# Fitting a nanobody to the surface of RimM

How does a binder cover a surface that is greasy in some places and charged in others? Nonpolar side chains call for a close fit, while charges and backbone groups need partners to replace the water they give up. The site here, on the ribosome maturation factor RimM from Clostridium botulinum, mixes all of these across several strands and loops.

The target sequence: MKEFLAVGEIINTHGIKGEVKVYPLTDDMKRFKKLKEVFIDGEEKKILSCKLQPNNVVLKIEGIDSIEEANKYRKKLLEIKRENSVKLPKGSYFIADLIECRVIDEDGREIGQISDVIKTGSNDVYEVKGKSEVLVPAIKDIVTNIDIENKTVTIKPLEIWQCE

The starting binder, a nanobody (VHH) of 117 residues: QVQLQESGGGLVQPGGSLRLSCAASGSNVRLDLMGWYRQAPGKQRELVAAILYDGRTKYADSVKGRFTISRDNAKNTVYLQMNSLKPEDTAVYYCTAISMSRARRYWGQGTQVTVSS

Modelled complex:
Amino acid sequence: MKEFLAVGEIINTHGIKGEVKVYPLTDDMKRFKKLKEVFIDGEEKKILSCKLQPNNVVLKIEGIDSIEEANKYRKKLLEIKRENSVKLPKGSYFIADLIECRVIDEDGREIGQISDVIKTGSNDVYEVKGKSEVLVPAIKDIVTNIDIENKTVTIKPLEIWQCE
Amino acid sequence: QVQLQESGGGLVQPGGSLRLSCAASGSNVRLDLMGWYRQAPGKQRELVAAILYDGRTKYADSVKGRFTISRDNAKNTVYLQMNSLKPEDTAVYYCTAISMSRARRYWGQGTQVTVSS
């Protein structure tokens, strides 16, 4: 498991006093209001304020005090130590833990690796790349086991849930 | 049973444009994701573009800026506008859809797109 988790990406500046607009990489934007610090390029920085917007989060970060300075942080990831993350509900997973998991079916066929997780507002869709690209609905009827420790995700054979 | 029917394929010169359509019929179930895959001869099938019920989109890197996916939820139809077509875009294009409530993924029969002089 990774020691640090990416929780957001700085996508733009906000205002003239060095605030940054952050795209959340987590399921729950409200967790940003509880964060006291983040890591950027391995350096710990305090969060001075947090404002939630419909599709992003506006943060005031220690040491970033102007538009010019904020622009230097575009595309940088905000990370937290895993030990400081919240516990997820049973059956929920961090995207970072799912990426690069090996996907096999119940017959032992290797399908590929998870390259992306598409959030739908309900169940997710896993993008799996291997011999071909497969979109897998992350539903218990299809995804029968997730083993983050061994980086393995098990699905039902495609012929069971794929229709023409 | 959901059935997907593609249309709009054909022969086009490099630099030209085509618009693919795919209509879903046979059930009044919500299609949480609709999209397009393509497969060229001798190559593996690849995702081209996907669009969620709420309009969010995903594109393969090879088509970003040239292809636009859209959907009409009232008609259960997905569209792929393909501009600035190149010979490497030649493939059979397959419509796909995912229903979370049915735990199913659906495929169309495919439509041929050929880009050549």

Residues are numbered sequentially along each chain, with no antibody numbering scheme. Every structure and verdict below is a computed view of the interface, and none comes from a lab measurement.

At the outset, the nanobody's CDR1 and framework touch RimM's strand at Glu133 and Leu135, and CDR2 lies near Asp116, Ile118 and Glu127. CDR3 stretches from the target's Val125 and Pro137 to Trp161 and Cys163. Each mutant is built from and compared with the current lead, the best design up to that point.

1. Is the L33F, Y106K mutant predicted to hold RimM more tightly? Result: Seemingly not; its grip loosens sharply. In the starting design, Leu33 in CDR1 rests on the target's Leu135, and Tyr106 in CDR3 on its Cys163. The mutant cannot be placed reliably, so there are no new contacts to read. A phenyl ring may crowd the first spot, or a charged lysine may suit the second poorly, but the two effects cannot be separated.

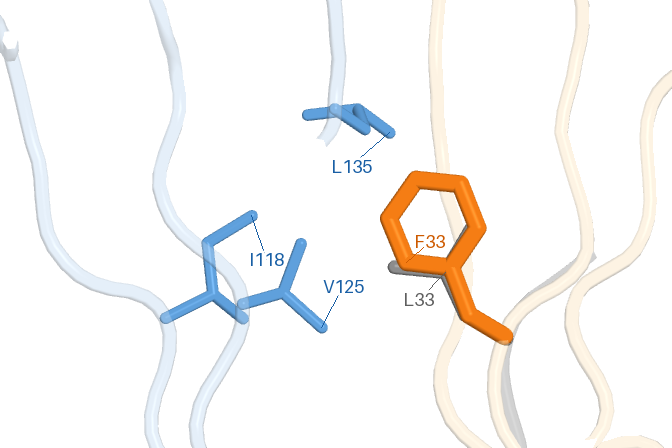
L33F overlaid on the earlier pose near RimM's Ile118, Val125 and Leu135, with the old side chain gray, the new one orange and target residues blue. Each close-up shows one of several predicted models, with close polar atoms joined by dashes; the text goes by what most predictions agree on, which may be fewer bonds.

2. Is predicted binding lost with I98Y and Y106F? Result: Yes, it declines steeply. The binder's Ile98, in CDR3, normally covers RimM's Val125 and Pro137, but with these swaps no convincing arrangement emerges. Y106F removes only a hydroxyl from the ring beside the target's Cys163, whereas I98Y puts a large, polar-tipped ring against a nonpolar patch. That makes I98Y the likelier suspect, though this pair cannot prove it.

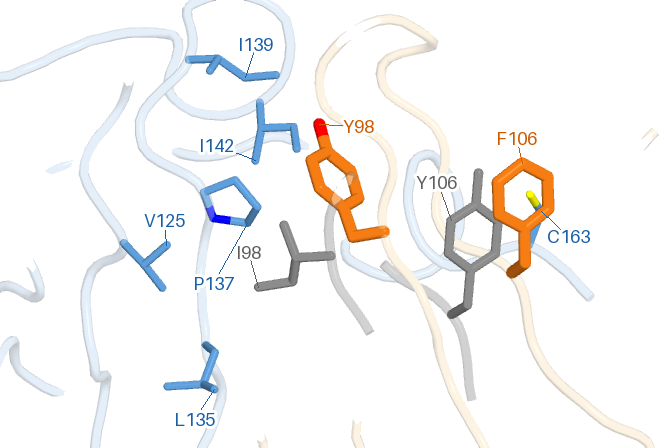
I98Y and Y106F, with target residues including Val125, Pro137 and Cys163.

3. Is the I98L, Y106W mutant expected to bind less well than the current lead? Result: No, about as well. Leu98 keeps the contact with RimM's Pro137 but lets go of Val125, and Trp106 lies against Cys163 as tyrosine does. The binder's Arg105 also slips off the target's Val134. Both swaps preserve their chemical class, aliphatic and aromatic, which may be why the pair is tolerated. The current lead stays.

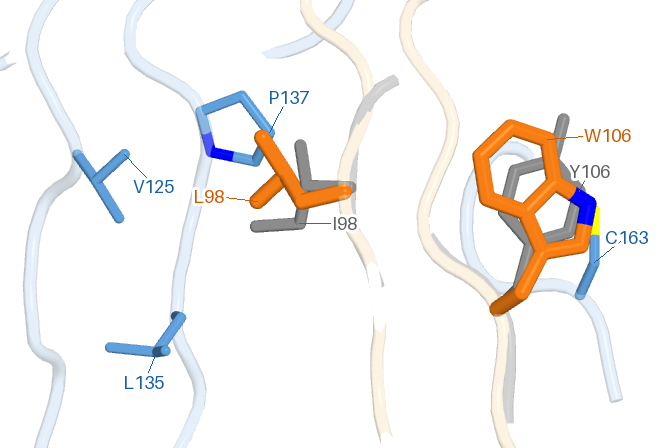
I98L and Y106W, with RimM's Val125, Leu135, Pro137 and Cys163.

4. Do L52A and R104A improve the predicted affinity? Result: Yes, greatly. In CDR2, Leu52 touches RimM's Ile118 and Thr120, while Ala52 reaches only Thr120. In CDR3, Arg104 leans on the target's Trp161 and Cys163, while Ala104 merely grazes those two and Ile142. Elsewhere, the binder's Asp32 gains a hydrogen bond to RimM's Ser122, and its Arg56 trades a hydrogen bond to the backbone of Lys119 for packing against that residue. Trimming bulk may let the loops settle more comfortably, though neither swap can claim the credit alone. Both are carried into the new lead.

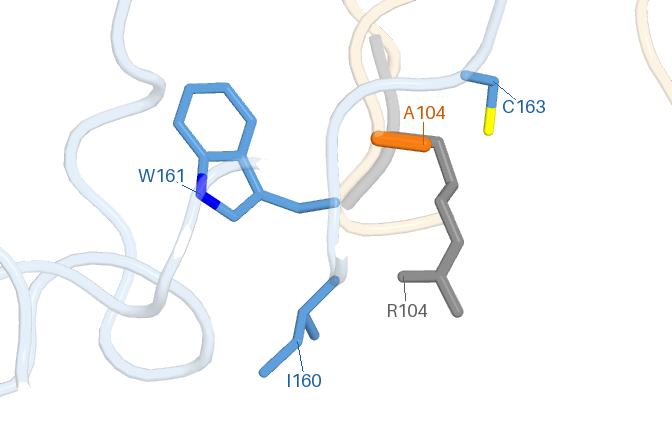
R104A beside RimM's Ile160, Trp161 and Cys163.

5. Is the modelled effect of D32F and T96R on affinity positive, negative or null? Result: Strongly negative. Asp32 in CDR1 gives up its hydrogen bond to RimM's Ser122, which phenylalanine cannot make, and Thr96 in CDR3 loses its faint contact with the target's Leu135. Neither new side chain finds a lasting partner, and the nanobody adopts a different pose. With the whole binder repositioned, the loss cannot be pinned on one bond.

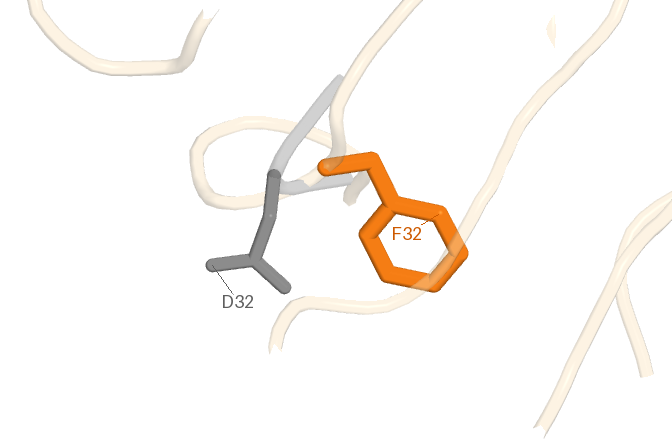
D32F, with the old binder laid onto the new pose and no target residue close enough to draw.

6. Would K58S with A104L count as affinity maturation in the prediction? Result: No, it erodes affinity badly. The current lead's Lys58, in CDR2, forms salt bridges with RimM's Asp116 and Glu127 and lies against Ile118. Serine has neither the charge nor the reach for that job, and leucine restores bulk where Ala104 only skims the target. Either could contribute, and the mutant has no trustworthy pose to help decide.

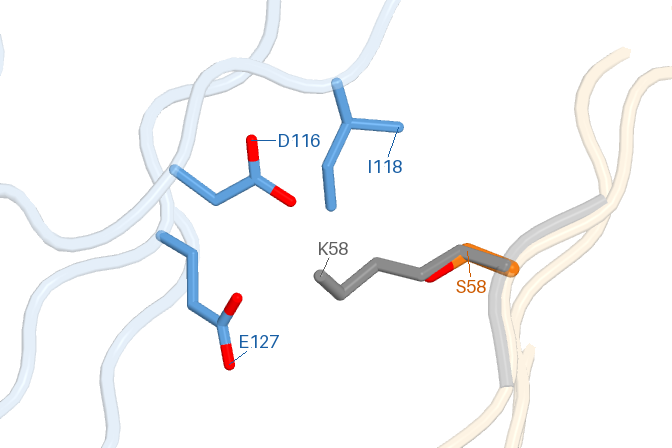
K58S overlaid on the earlier pose, with RimM's Asp116, Ile118 and Glu127.

7. Does the Y106R mutant hold on more tightly in the prediction? Result: Seemingly not; its grip loosens. Arg106 still touches RimM's Cys163, but the binder's neighboring Arg105 stops packing against Trp161. An uncharged ring seems a better cover for the cysteine than a flexible, charged chain, and it may also help keep this stretch of CDR3 in place.

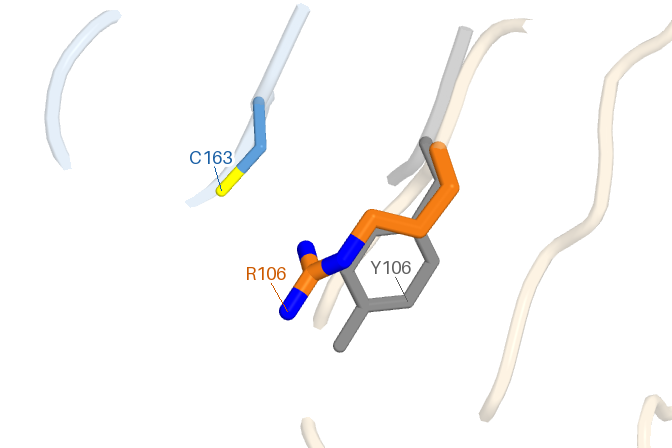
Y106R beside RimM's Cys163.

8. Is binding expected to be lost with R105Y? Result: No, it is preserved at about the same level. Arg105 in CDR3 makes backbone-to-backbone hydrogen bonds with RimM's Trp161 and Cys163, packs against Trp161 and Gln162, and hydrogen bonds to Gln162. Tyrosine drops that last bond, keeps the rest and adds contact with the target's Leu135, which the binder's Ile98 relinquishes. The backbone pairing needs no particular side chain, which may explain the tolerance. The swap is not kept.

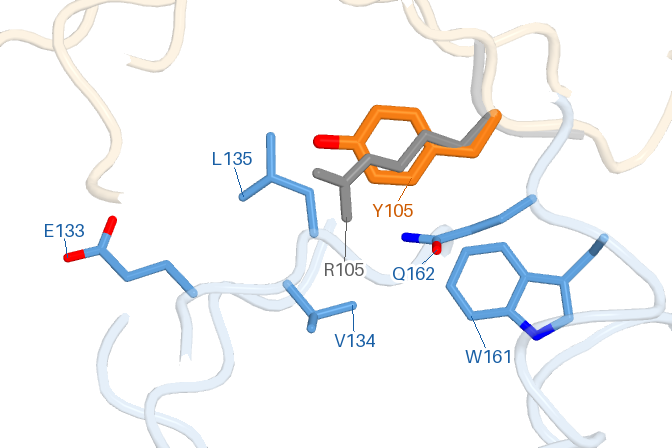
R105Y, with target residues including Leu135, Trp161 and Gln162.

9. Is the K58D, Y106W mutant predicted to bind less well than the current lead? Result: Yes, far less well. Where Lys58 pairs with RimM's Asp116 and Glu127, Asp58 brings a negative charge close to both, and the contact with Ile118 disappears. Trp106 still rests on the target's Cys163, as in the tolerated mutant 3. Turning attraction into repulsion is therefore the likely cause, although K58D is not tested alone.

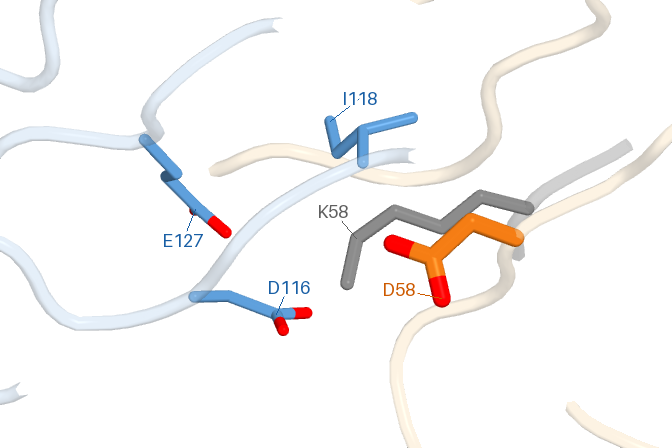
K58D beside RimM's Asp116, Ile118 and Glu127.

10. Do D32H and K58R raise the computed affinity? Result: No, it drops heavily. The mutant has no dependable pose, so neither Asp32's hydrogen bond to RimM's Ser122 nor Lys58's salt bridges have a visible replacement. Arginine keeps the positive charge, but its broader tip may fit poorly by the target's Asp116 and Glu127. Histidine at binder position 32 could equally be responsible.

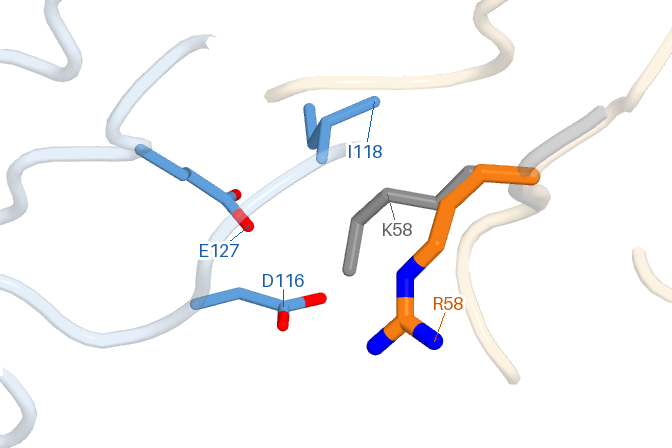
K58R overlaid on the earlier pose, with RimM's Asp116, Ile118 and Glu127.

11. Is the predicted effect of M100F on affinity positive, negative or null? Result: Positive. Met100 in CDR3 touches RimM's Asn123 and Pro137, and Phe100 keeps both while extending to Thr120 and Val125. A broad, rigid ring appears to fill the space between these residues better than a slender chain. The binder's Asp32 loses its hydrogen bond to the target's Ser122, so that bond seems dispensable. This mutant becomes the current lead.

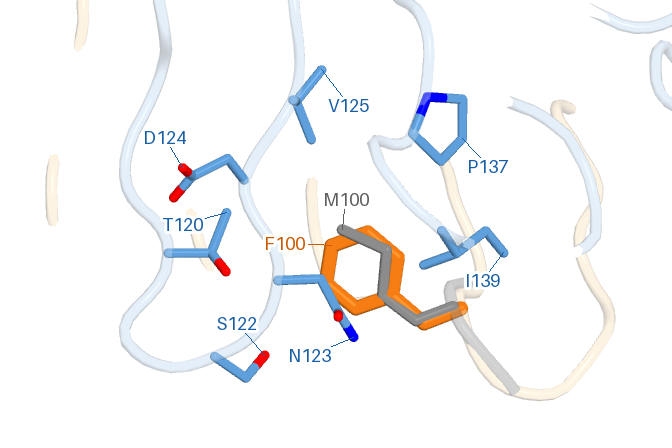
M100F, with target residues including Thr120, Asn123, Val125 and Pro137.

12. Would F100V be expected to mature the affinity? Result: No, it erodes it severely. Valine keeps RimM's Asn123 and picks up Ile139, but abandons Thr120, Val125 and Pro137. The binder's Leu47 comes off the target's Leu135 as Arg105 moves onto it, and the Asp32 bond to Ser122 returns without rescuing the design. Methionine, phenylalanine and valine are all nonpolar, so their differences point to reach and surface area. Phe100 stays.

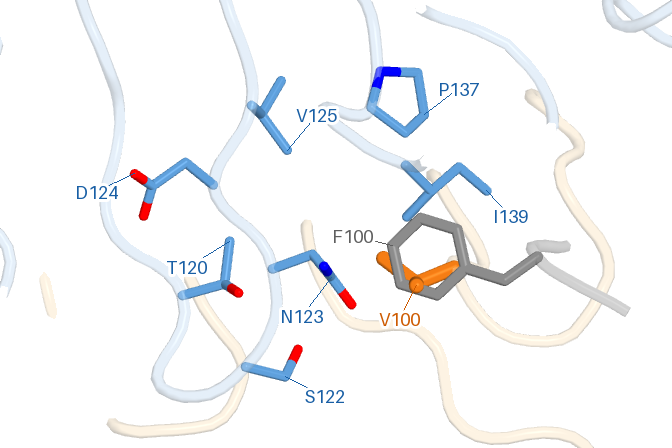
F100V, with target residues including Thr120, Asn123, Val125, Pro137 and Ile139.

13. Does the I98T mutant have a tighter modelled hold on RimM? Result: Seemingly not; its grip weakens. Ile98 in the current lead spans the target's Val125, Leu135 and Pro137, while threonine reaches only Pro137. Leucine also touches only Pro137 in mutant 3 without an overall penalty, so lost contacts may not be the whole story. Threonine's hydroxyl is probably a poor match for this greasy patch.

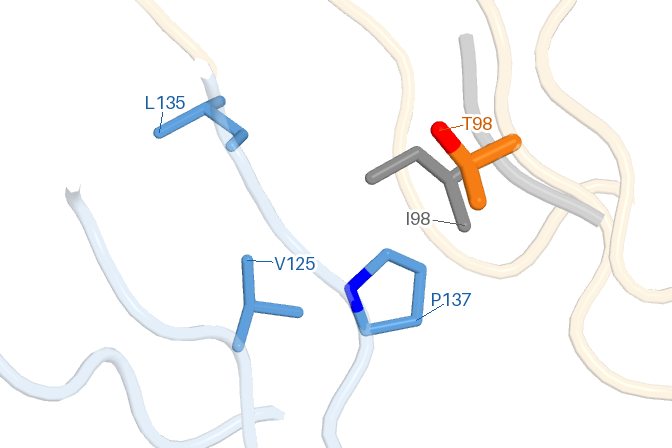
I98T against RimM's Val125, Leu135 and Pro137.

14. Is binding lost with L33E, according to the prediction? Result: Yes, it falls a long way. Leu33 in the current lead sits against RimM's Val125, and with glutamate there the nanobody finds no credible placement. A carboxylate pays dearly to leave water for nonpolar surroundings, which is a plausible reason for the decline.

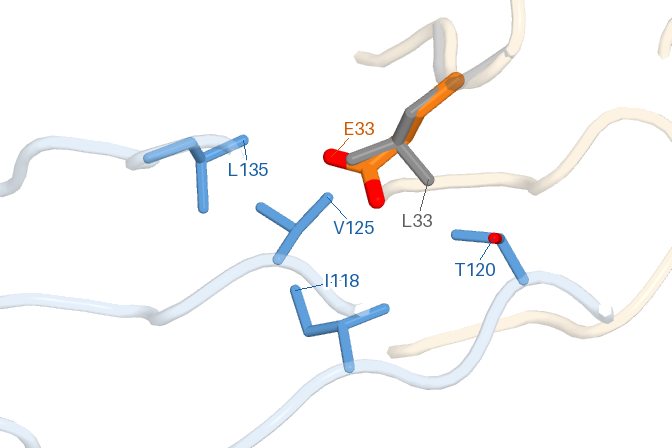
L33E overlaid on the earlier pose, with RimM's Ile118, Thr120, Val125 and Leu135.

15. Is the Y106F mutant modelled to bind less well than the current lead? Result: No, about equally well. Phenylalanine covers RimM's Cys163 as tyrosine does, and the framework's Gln44 gains a hydrogen bond to the backbone of the target's Gly130. The tyrosine hydroxyl seems unnecessary, which adds to the suspicion on I98Y in mutant 2. The lead keeps Tyr106.

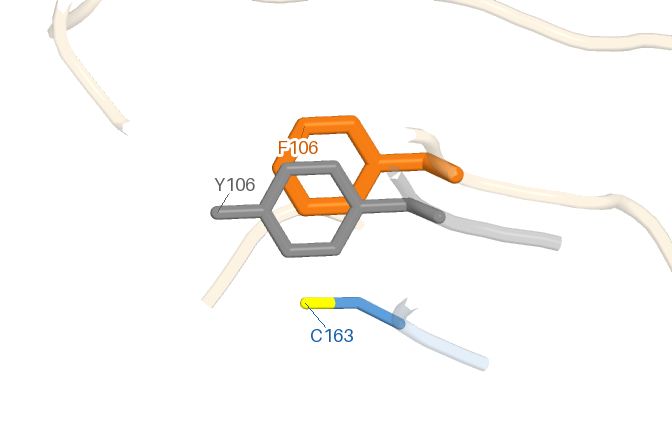
Y106F beside RimM's Cys163.

16. Does R105Y improve predicted affinity now that the current lead carries Phe100? Result: No, affinity is roughly steady. Tyrosine again keeps the backbone pairing with RimM's Trp161 and Cys163 and the packing on Trp161 and Gln162. It exchanges the hydrogen bond to Gln162 for contact with Leu135, apparently an even trade, and is not carried forward.

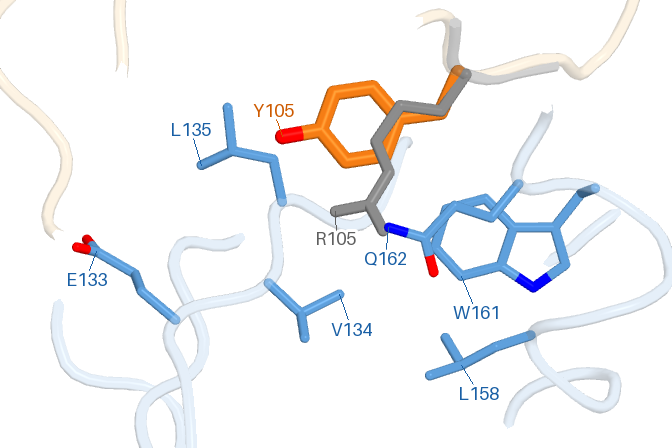
R105Y, with target residues including Val134, Leu135, Trp161 and Gln162.

17. Is the computed effect of N28D and R105Q on affinity positive, negative or null? Result: Positive. Neither Asn28 nor Asp28, in CDR1, has a steady partner on the target. Gln105 reproduces arginine's contacts: backbone pairing with RimM's Trp161 and Cys163, packing on Trp161 and Gln162, and a hydrogen bond to Gln162. The contacts thus leave the gain unexplained. Both swaps make the binder's net charge more negative, but neither is tested alone. Both are kept.

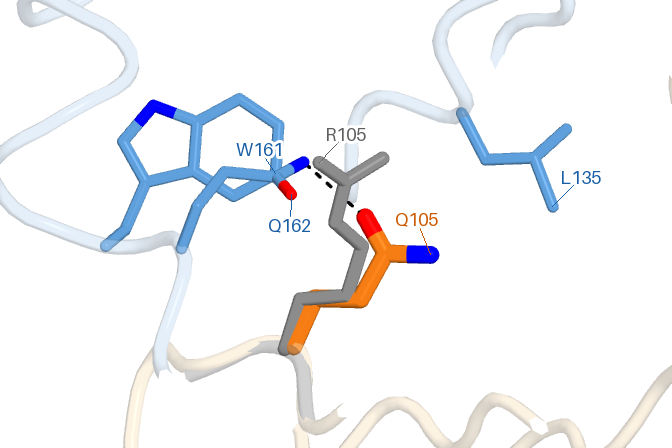
R105Q, with the old binder laid onto the new pose, beside RimM's Leu135, Trp161 and Gln162.

Mutant 17 is the best design overall, carrying N28D, L52A, M100F, R104A and R105Q. It is predicted to bind far better than the starting nanobody, and its interface is modelled with confidence.

The final sequence: QVQLQESGGGLVQPGGSLRLSCAASGSDVRLDLMGWYRQAPGKQRELVAAIAYDGRTKYADSVKGRFTISRDNAKNTVYLQMNSLKPEDTAVYYCTAISFSRAAQYWGQGTQVTVSS

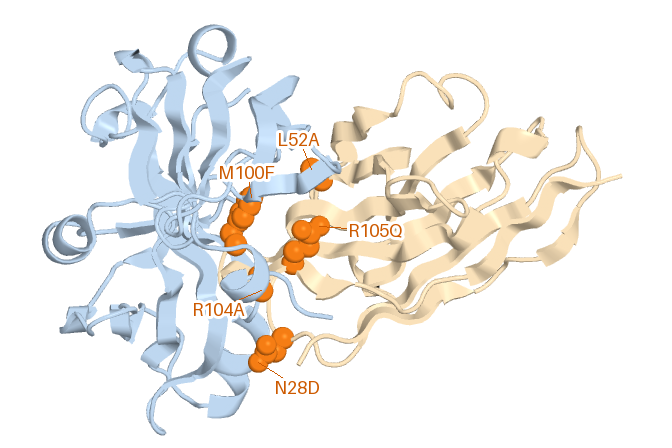
The final complex, with RimM pale blue, the nanobody pale orange and the side chains that differ from the start as orange spheres.

So what does RimM want from a binder? The predictions favor nonpolar cover for its Val125, Leu135 and Pro137, supplied by leucine at binder position 33, an aliphatic residue such as isoleucine at 98, and a broad phenylalanine ring at 100. They also favor keeping Lys58 opposite the target's Asp116 and Glu127, although every swap there comes with a second change.

Along the target's tail, the binder's residues 105 and 107 pair through their backbones. Position 105 accommodates arginine, tyrosine or glutamine, while 106 does best with an aromatic ring against RimM's Cys163. Small side chains at binder positions 52 and 104 are favored as a pair, as are Asp28 and Gln105. The framework's Tyr37, Gln44 and Leu47 also hydrogen bond to the target around Lys131 and Glu133, but no mutant tests them.

The predictions argue against glutamate at binder position 33, threonine at 98, a short side chain such as valine at 100, and arginine at 106. With less certainty, they also disfavor large rings at 33 and 98, and an acid at 58 facing the target's own two acids.